# Side-chain requirements of a nanobody against a KTSC domain-containing protein

The surface that the nanobody covers on its target, a KTSC domain-containing protein from Comamonadaceae, has two parts. One is a strand near the N-terminus, whose backbone is available for hydrogen bonding. The other is the end of a helix, with an accessible leucine and asparagine, together with the loop that follows.

Target sequence: MEETRFVSSALVKGTYEPAAQVLTLWFTSEPHQGYDFPGVPVQVWNGLCLARSAGSYYNDHIRDQYGNGFQPAFRPRRR

Starting nanobody: EVQLVESGGGLVQPGRSLTLSCAASGFTFSNGIMGWYRQAPGKQRELVALILGGTTFYADSVKGRFTISRDNAKNSIYLQMNSLRPEDTALYYCAKGEPIVGSQEPEFFDYWGQGTQVTVSS

The predicted pose of the binder on its target:
């Protein structure tokens, strides 16, 4: 499991599990809630970590490209 | 502690090539972003290239001309600079940051070399 904090107006941090290829992101709008992105290749994770803007990289390379992207990582269902 | 030592700088004519080397020493040459920054007289230090694992990033001004690479066995990174221009004249620094902060900003790099001068002039 790899973890990186971002200097970004959009993203707080991310974790990447290489064996499962699961990226989890925390957004500044919901900083205590992780969102899972399955099937993310390691070069996409590394690119996010290197990007000039992590938010722009997310929108260009991750958003809507890896499953739902807005499913909470460990959030219990409300009911 | 990690120490970074750059070499390979010099005076070259426009259109020629140089290869910069950065040798790392210390206990653990572990994860992290490594890269090259440069600073010309009277200008702020600017990003040239970054490498993390097998993934690279290049500043727009050098893309297509410069190539960053890493040799983990030698604890070194390299910058191949082709088609050099007078505006590439600068003091080139090697840098390393910890993997827990994803950023291109110089303040998030913990280790810096002393710099190696590249001068491109006829």
């Amino acid at each position: 499991m790899e973890e990186t904090r971002f200097v970004s107006s959009a993203l707080v941090k991310g974790t990447y599990e290489p064996a499962a290829q699961v990226l989890t992101l925390w957004f500044t709008s919901e900083p205590h809630q992780g969102y899972d992105f399955p099937g993310v290749p390691v070069q996409v994770w590394n690119g996010l970590c290197l990007a000039r803007s992590a938010g722009s990289y997310y929108n260009d390379h991750i958003r809507d490209q890896y499953g739902n992207g807005f499913q909470p990582a460990f959030r219990p269902r409300r009911r | 502690e990690v120490q970074l030592v750059e070499s390979g700088g010099g005076l070259v004519q426009p259109g020629r090539s140089l290869t910069l080397s950065c040798a790392a020493s210390g206990f653990t040459f572990s994860n992290g972003i490594m890269g090259w920054y440069r600073q010309a007289p009277g200008k702020q230090r600017e990003l040239v290239a970054l490498i993390l694992g097998g993934t690279t990033f290049y500043a727009d001004s050098v893309k297509g001309r410069f190539t960053i690479s890493r040799d983990n066995a030698k604890n070194s990174i390299y910058l191949q600079m082709n088609s050099l221009r007078p505006e590439d004249t600068a003091l080139y620094y090697c840098a390393k940051g910890e993997p827990i902060v994803g950023s291109q900003e110089p303040e998030f790099f913990d280790y810096w070399g002393q710099g190696t001068q590249v001068t491109v002039s006829s």

All structures and changes in binding described here are computed predictions rather than experimental observations. Numbering is sequential along each chain and follows no antibody scheme.

In the starting design, binder Ile33 in CDR1 and Leu50, Leu52, Thr55 and Phe57 in CDR2 gather around target Leu50. Binder Thr55 and the backbone of Leu52 also hydrogen-bond to target Asn46. CDR3 follows the strand, where binder Ile100 and Gly102 pair backbone to backbone with target Arg5. Each candidate is made from, and compared with, the best design so far, called the parent. Edited residues always belong to the binder.

(1) Changing Leu50 to Tyr, Ile100 to Leu, Gly102 to Glu and Phe108 to Tyr is predicted to weaken binding greatly, and the parent stands. The candidate has no reliable placement on the target, so its contacts are unknown. Glutamate may crowd the strand where Gly102 bonds to target Arg5, but the four effects cannot be separated.

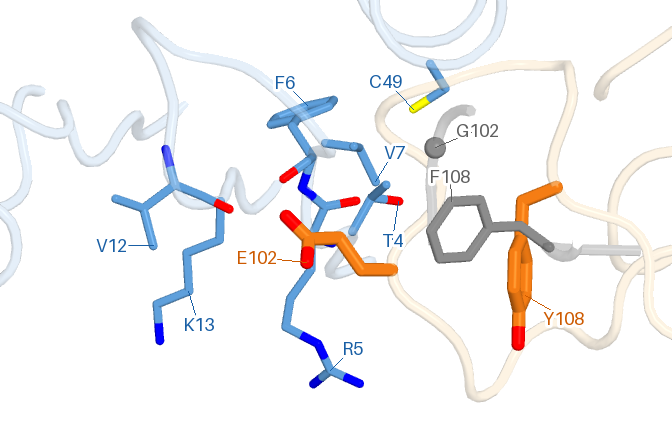
Phe108 to Tyr and Gly102 to Glu, overlaid on the parent's pose near target Arg5, Phe6 and Val7, with old side chains gray, new ones orange and target residues blue. In every panel, a dashed line is a polar contact in that particular model; the discussion ignores those that don't recur across predictions.

(2) With Thr56 to Glu, the modelled interaction is essentially unchanged, and the edit is not kept. Threonine and glutamate both merely graze target Leu50, which suggests that this position is peripheral enough to accept a charge.

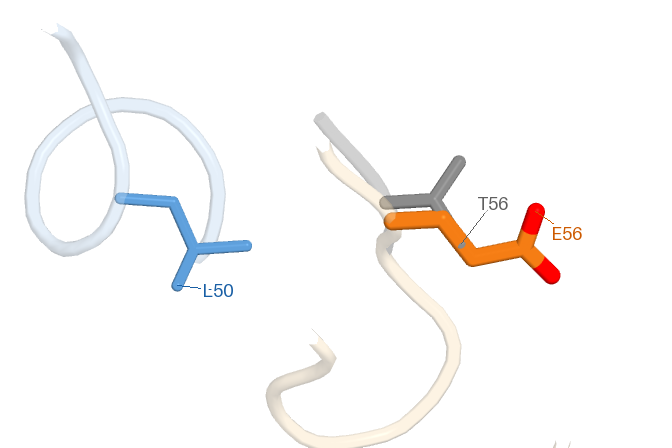
Thr56 to Glu beside target Leu50.

(3) The candidate with Leu52 to Asn, Thr55 to Ser, Val101 to Lys and Gln104 to Tyr is expected to be a much weaker binder. In the parent, Leu52 and Thr55 rest against target Asn46 and Leu50, while Gln104 hydrogen-bonds to the backbone of target Leu50. No dependable complex emerges for the candidate, though thinning the nonpolar cover over the helix is one plausible cost.

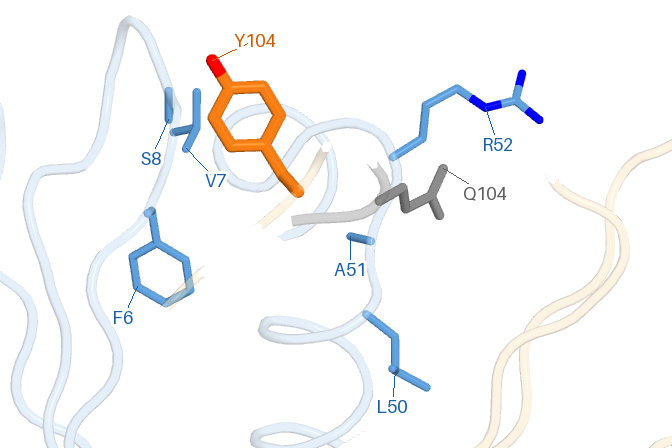
Gln104 to Tyr, overlaid on the parent's pose near target Leu50, Ala51 and Arg52.

(4) Together, Ile33 to Leu, Thr55 to Ala, Phe57 to Tyr and Val101 to Glu make the modelled interaction far weaker. Three of the side chains around target Leu50 change at once, and alanine lacks the hydroxyl that lets Thr55 bond to target Asn46. Either change could matter, but the candidate's binding geometry is too uncertain to tell.

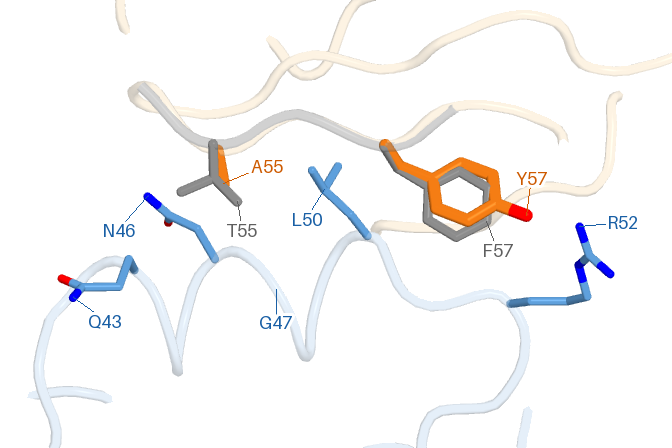
Thr55 to Ala and Phe57 to Tyr, overlaid on the parent's pose near target Asn46, Leu50 and Arg52.

(5) Thr55 to Tyr is predicted to weaken binding sharply. Threonine supplies both a hydrogen bond to target Asn46 and close contact with the helix, whereas the tyrosine candidate cannot be placed with confidence. Tyrosine also has a hydroxyl, but at the far end of a large ring, probably too distant from the backbone to serve the same purpose.

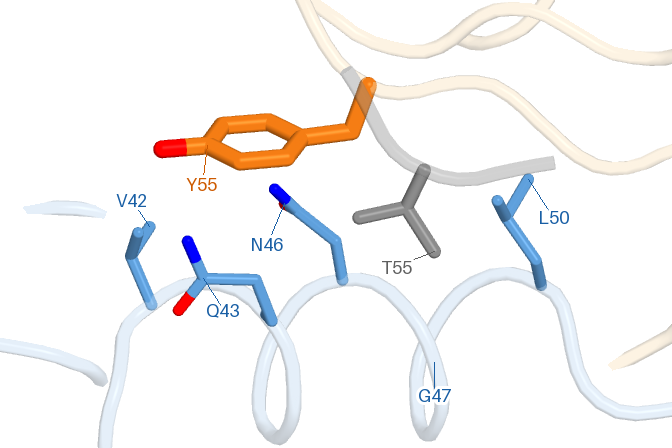
Thr55 to Tyr near target Gln43, Asn46 and Leu50.

(6) When Gly97 is edited to Pro, the modelled interaction gets much weaker. The glycine has no persistent contact with the target and the candidate has no trustworthy pose, so contacts do not explain the loss. Proline restricts the backbone and removes an amide hydrogen, which may distort the base of CDR3.

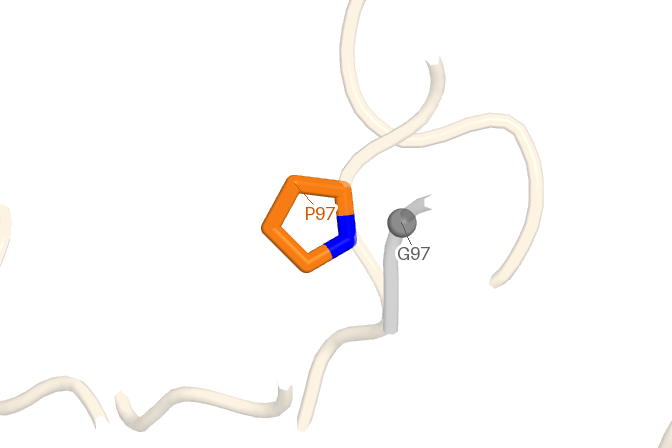
Gly97 to Pro, overlaid on the parent's pose, with no target residue near enough to draw.

(7) Ile100 to Gly is predicted to strengthen binding greatly, and this candidate becomes the parent. Both residues make the same backbone pairing with target Arg5, so no new contact accounts for the gain. Removing a branched side chain may relieve crowding, or let the loop adopt a shape that lies more easily along the strand.

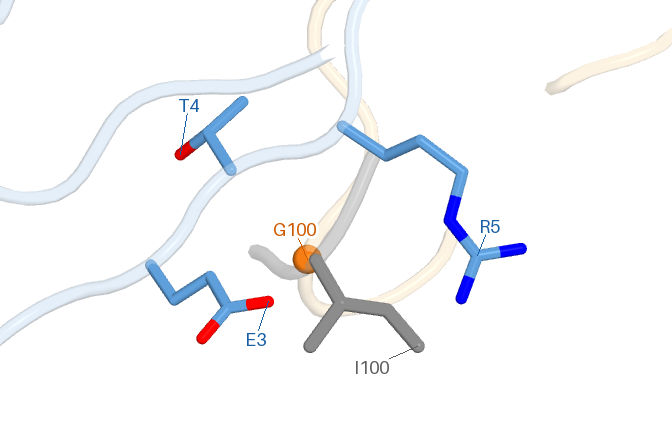
Ile100 to Gly beside target Glu3, Thr4 and Arg5.

(8) Combining Ile33 to Leu, Ile51 to Pro, Thr56 to Ile and Gly100 to Phe gives what is expected to be a far weaker binder. Its position on the target is unresolved. Phenylalanine returns bulk to the site where removing it helps in candidate 7, and proline could disturb the backbone between binder Leu50 and Leu52, although neither effect is isolated.

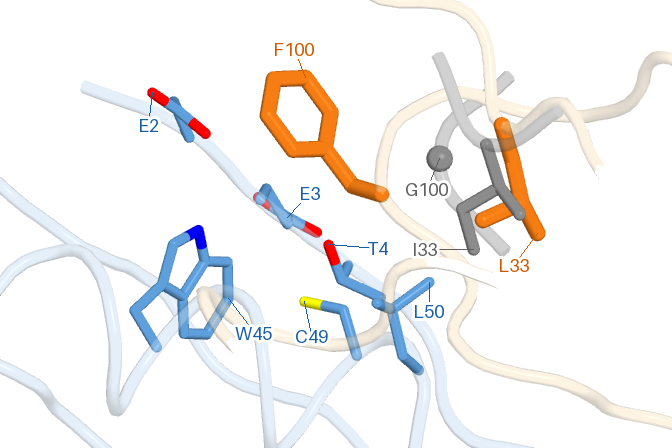
Gly100 to Phe and Ile33 to Leu, overlaid on the parent's pose near target Glu3, Thr4, Cys49 and Leu50.

(9) With Leu50 to Phe, Phe57 to Ile, Gly102 to Met and Ser103 to Val, the modelled interaction gets much weaker. In the parent, the first two positions touch target Leu50, Gly102 pairs with target Arg5, and Ser103 lies against target Val7. Both halves of the interface are thus altered, and without a credible pose the loss cannot be assigned to either.

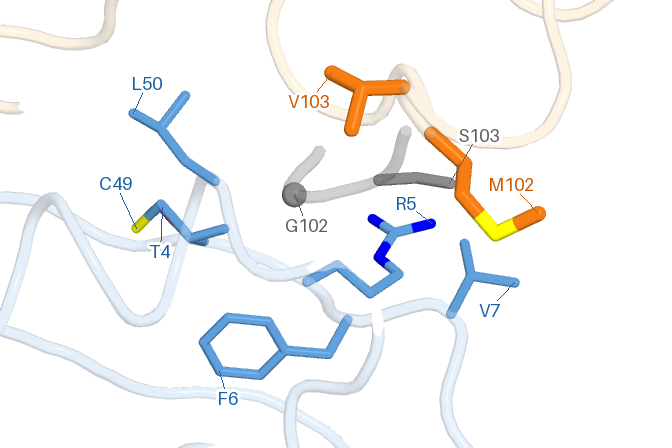
Gly102 to Met and Ser103 to Val, overlaid on the parent's pose near target Arg5, Phe6 and Val7.

(10) The edits Ile51 to Leu, Thr55 to Arg, Gly102 to Arg and Gln104 to Arg are predicted to weaken binding severely. Long, positive side chains replace residues that hydrogen-bond to target Asn46, Arg5 and Leu50. The new contacts cannot be established, but crowding and repulsion from target Arg5 and Arg52 are both possible.

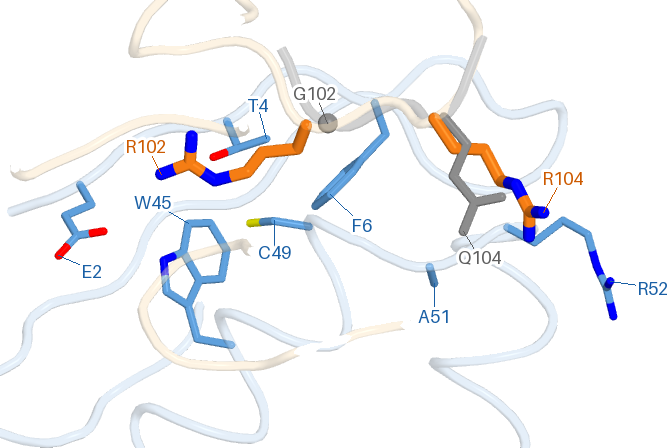
Gly102 to Arg and Gln104 to Arg, overlaid on the parent's pose near target Phe6, Cys49 and Arg52.

(11) The candidate with Gly32 to Ala, Phe57 to Trp, Gly97 to Arg and Val101 to Ile is expected to be a stronger binder, and all four edits pass into the new parent. Arg97 gains a hydrogen bond to the backbone of target Cys49. Trp57 reaches target Arg52 as well as Leu50, whereas the outgoing parent's phenylalanine meets only the leucine. Position 32 still makes no lasting contact, and position 101 still only brushes the strand. Binder Leu52 meanwhile loses its backbone bond to target Asn46 and its contact with target Cys49. The added contacts plausibly outweigh these losses, though no single edit can be credited.

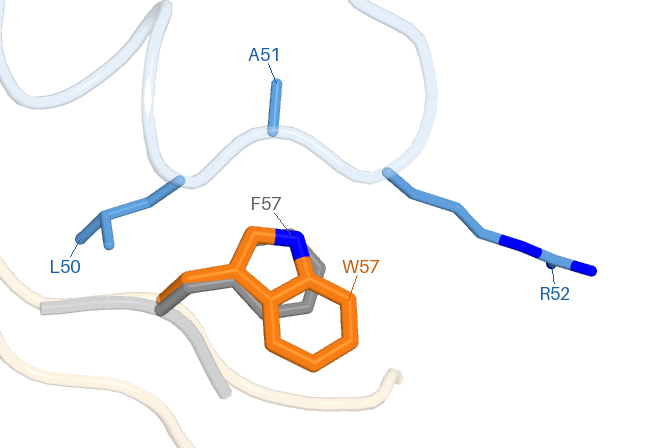
Phe57 to Trp beside target Leu50, Ala51 and Arg52.

(12) Pro99 to Ser leaves predicted binding about the same, and the parent is retained. Although the backbone of Pro99 bonds to target Thr4 in the starting design, neither proline nor serine holds a consistent contact here. The backbone bond from binder Leu52 to target Asn46 returns, without evident net benefit.

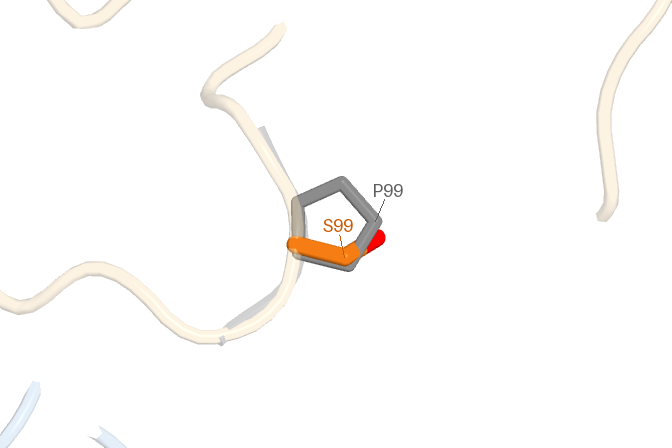
Pro99 to Ser, with no target residue near enough to draw.

(13) With Ile33 to Val, Trp57 to Asn, Gly102 to Ala and Phe108 to Tyr, the modelled interaction gets stronger, and this candidate takes over as parent. Ala102 preserves the pairing with target Arg5 and now nestles against target Phe6 and Cys49, spanning strand and helix. The backbones of binder residues 100 to 102 gain hydrogen bonds to target Thr4, and binder Leu52 regains its bond to target Asn46. Val33 and Asn57 still meet target Leu50, though position 57 gives up target Arg52, and Tyr108 stays against target Val7. A methyl group filling a small space at position 102 is an attractive explanation, but the other edits may share in the gain.

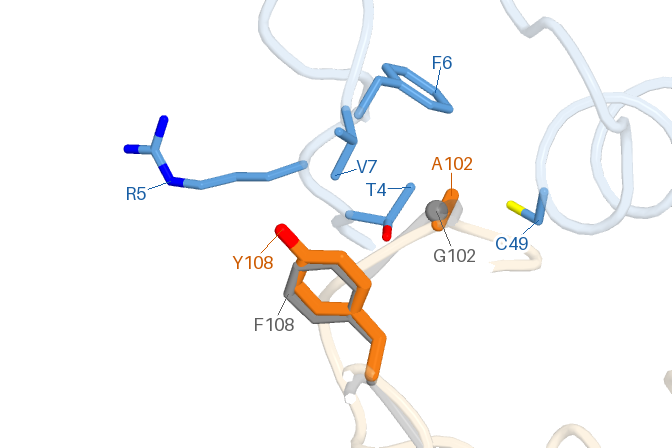
Gly102 to Ala and Phe108 to Tyr near target Thr4, Arg5, Phe6, Val7 and Cys49.

(14) Ile51 to Tyr is predicted to weaken binding and is not carried forward. Either residue makes only glancing contact with target Leu50, so the interface offers no clear explanation. This position usually faces into the nanobody fold, where a larger ring might shift the neighbouring CDR2 residues.

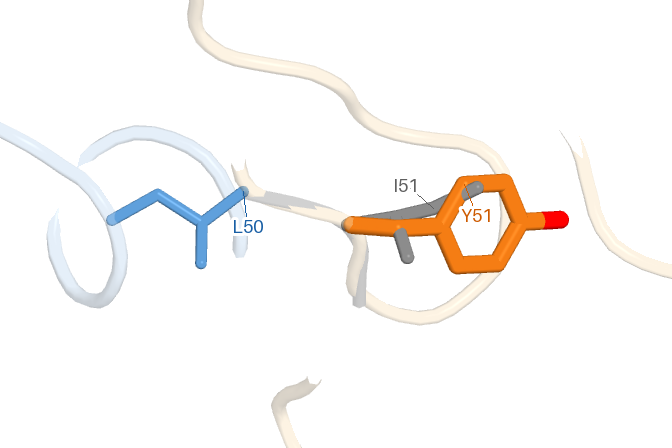
Ile51 to Tyr beside target Leu50.

(15) Editing Ser103 to Leu yields what is expected to be a much weaker binder. Serine sits against target Val7, while the leucine candidate finds no well-defined position on the target. A nonpolar neighbour might seem to invite leucine, but the result suggests that space is limited or that serine supports the shape of the loop.

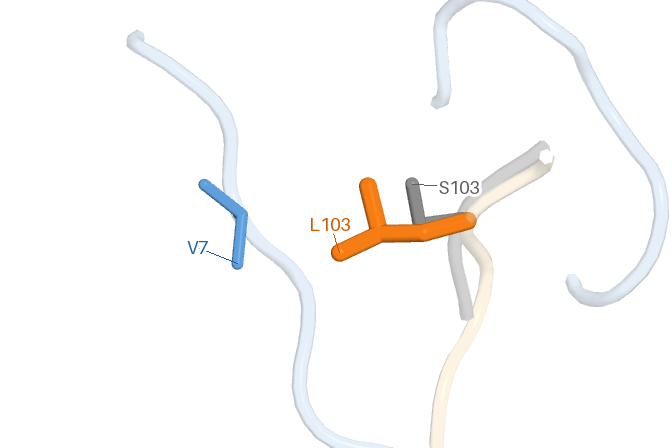
Ser103 to Leu beside target Val7.

(16) Ile51 to Asn, Leu52 to Thr, Ala102 to Leu and Tyr108 to Val together make the modelled interaction far weaker. No reliable structure shows why. Leucine may overfill the space that Ala102 occupies beside target Phe6 and Cys49, while the shorter side chains at binder positions 52 and 108 may cover less of the helix and of target Val7.

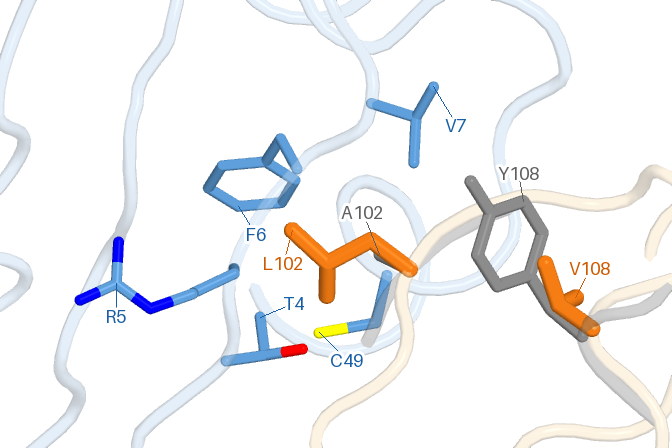
Ala102 to Leu and Tyr108 to Val, overlaid on the parent's pose near target Phe6, Val7 and Cys49.

(17) Changing Leu52 to Asn, Gly100 to Tyr, Ile101 to Lys and Tyr108 to Leu is predicted to weaken binding greatly. In the parent, Gly100 and Ile101 bond to the strand through their backbones, and Ile101 leans on target Arg5 and Val7. The candidate's arrangement is uncertain, but bulk at position 100, a positive charge near target Arg5 and a polar replacement for binder Leu52 could each contribute.

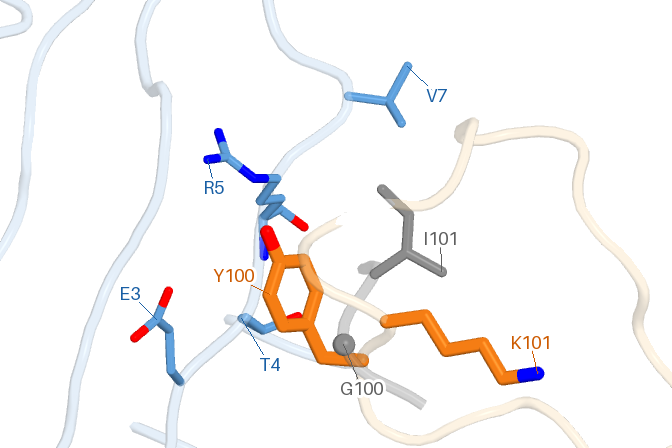
Gly100 to Tyr and Ile101 to Lys, overlaid on the parent's pose near target Thr4, Arg5 and Val7.

(18) With Thr55 to Phe, the candidate is expected to be a much weaker binder, and the parent stands. The ring lies against target Gln43 and Asn46, but position 55 loses its hydrogen bond to target Asn46 and its contact with target Leu50. The backbone bond from binder Leu52 to that asparagine also disappears. Aromatic contact appears to be a poor substitute for these short polar links, in agreement with candidate 5.

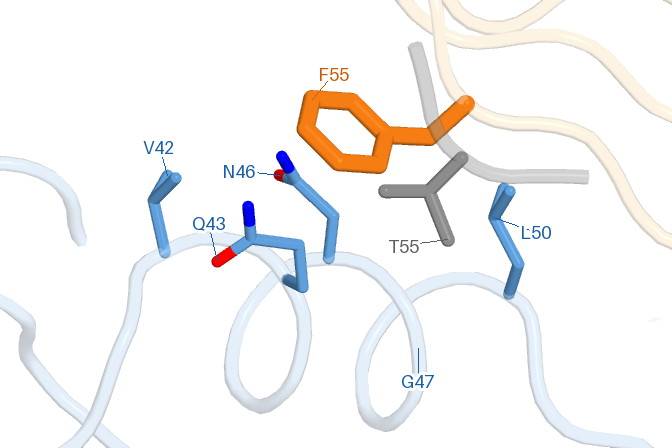
Thr55 to Phe near target Gln43, Asn46 and Leu50.

The best design overall is candidate 13, which also inherits edits from candidates 7 and 11. It differs from the start by Gly32 to Ala, Ile33 to Val, Phe57 to Asn, Gly97 to Arg, Ile100 to Gly, Val101 to Ile, Gly102 to Ala and Phe108 to Tyr. Its interface is modelled with confidence, and it is expected to be a far stronger binder than the starting nanobody.

Final nanobody: EVQLVESGGGLVQPGRSLTLSCAASGFTFSNAVMGWYRQAPGKQRELVALILGGTTNYADSVKGRFTISRDNAKNSIYLQMNSLRPEDTALYYCAKREPGIASQEPEYFDYWGQGTQVTVSS

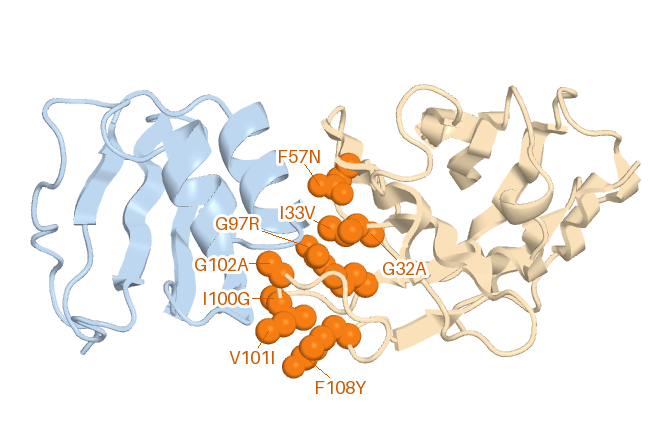
The whole final complex, with the target pale blue, the binder pale orange and side chains that differ from the start as orange spheres.

Along the target strand, the predictions favor a CDR3 that bonds to target Thr4 and Arg5 through its backbone and keeps small side chains at positions 100, 102 and 103. Single edits support Gly100 and Ser103, whereas the case for Ala102 rests on combined edits. Binder Ile101 and an aromatic residue at 108 cover target Val7, and binder Arg97 and Gln104 reach the backbone of target Cys49 and Leu50 with hydrogen bonds.

At the helix, the predictions favor aliphatic side chains at binder positions 33, 50 and 52 around target Leu50, with a compact threonine at 55 bonding to target Asn46. Binder position 57 keeps its contact with that leucine as phenylalanine, tryptophan or asparagine, and positions 56 and 99 each tolerate the edit tried alone. The clearest things to avoid in the binder are aromatic rings at 55, proline at 97, leucine at 103, a bulky residue at 100 and, less severely, tyrosine at 51. Anything larger than alanine at 102 is also suspect, since every candidate carrying such a residue is predicted to bind far more weakly.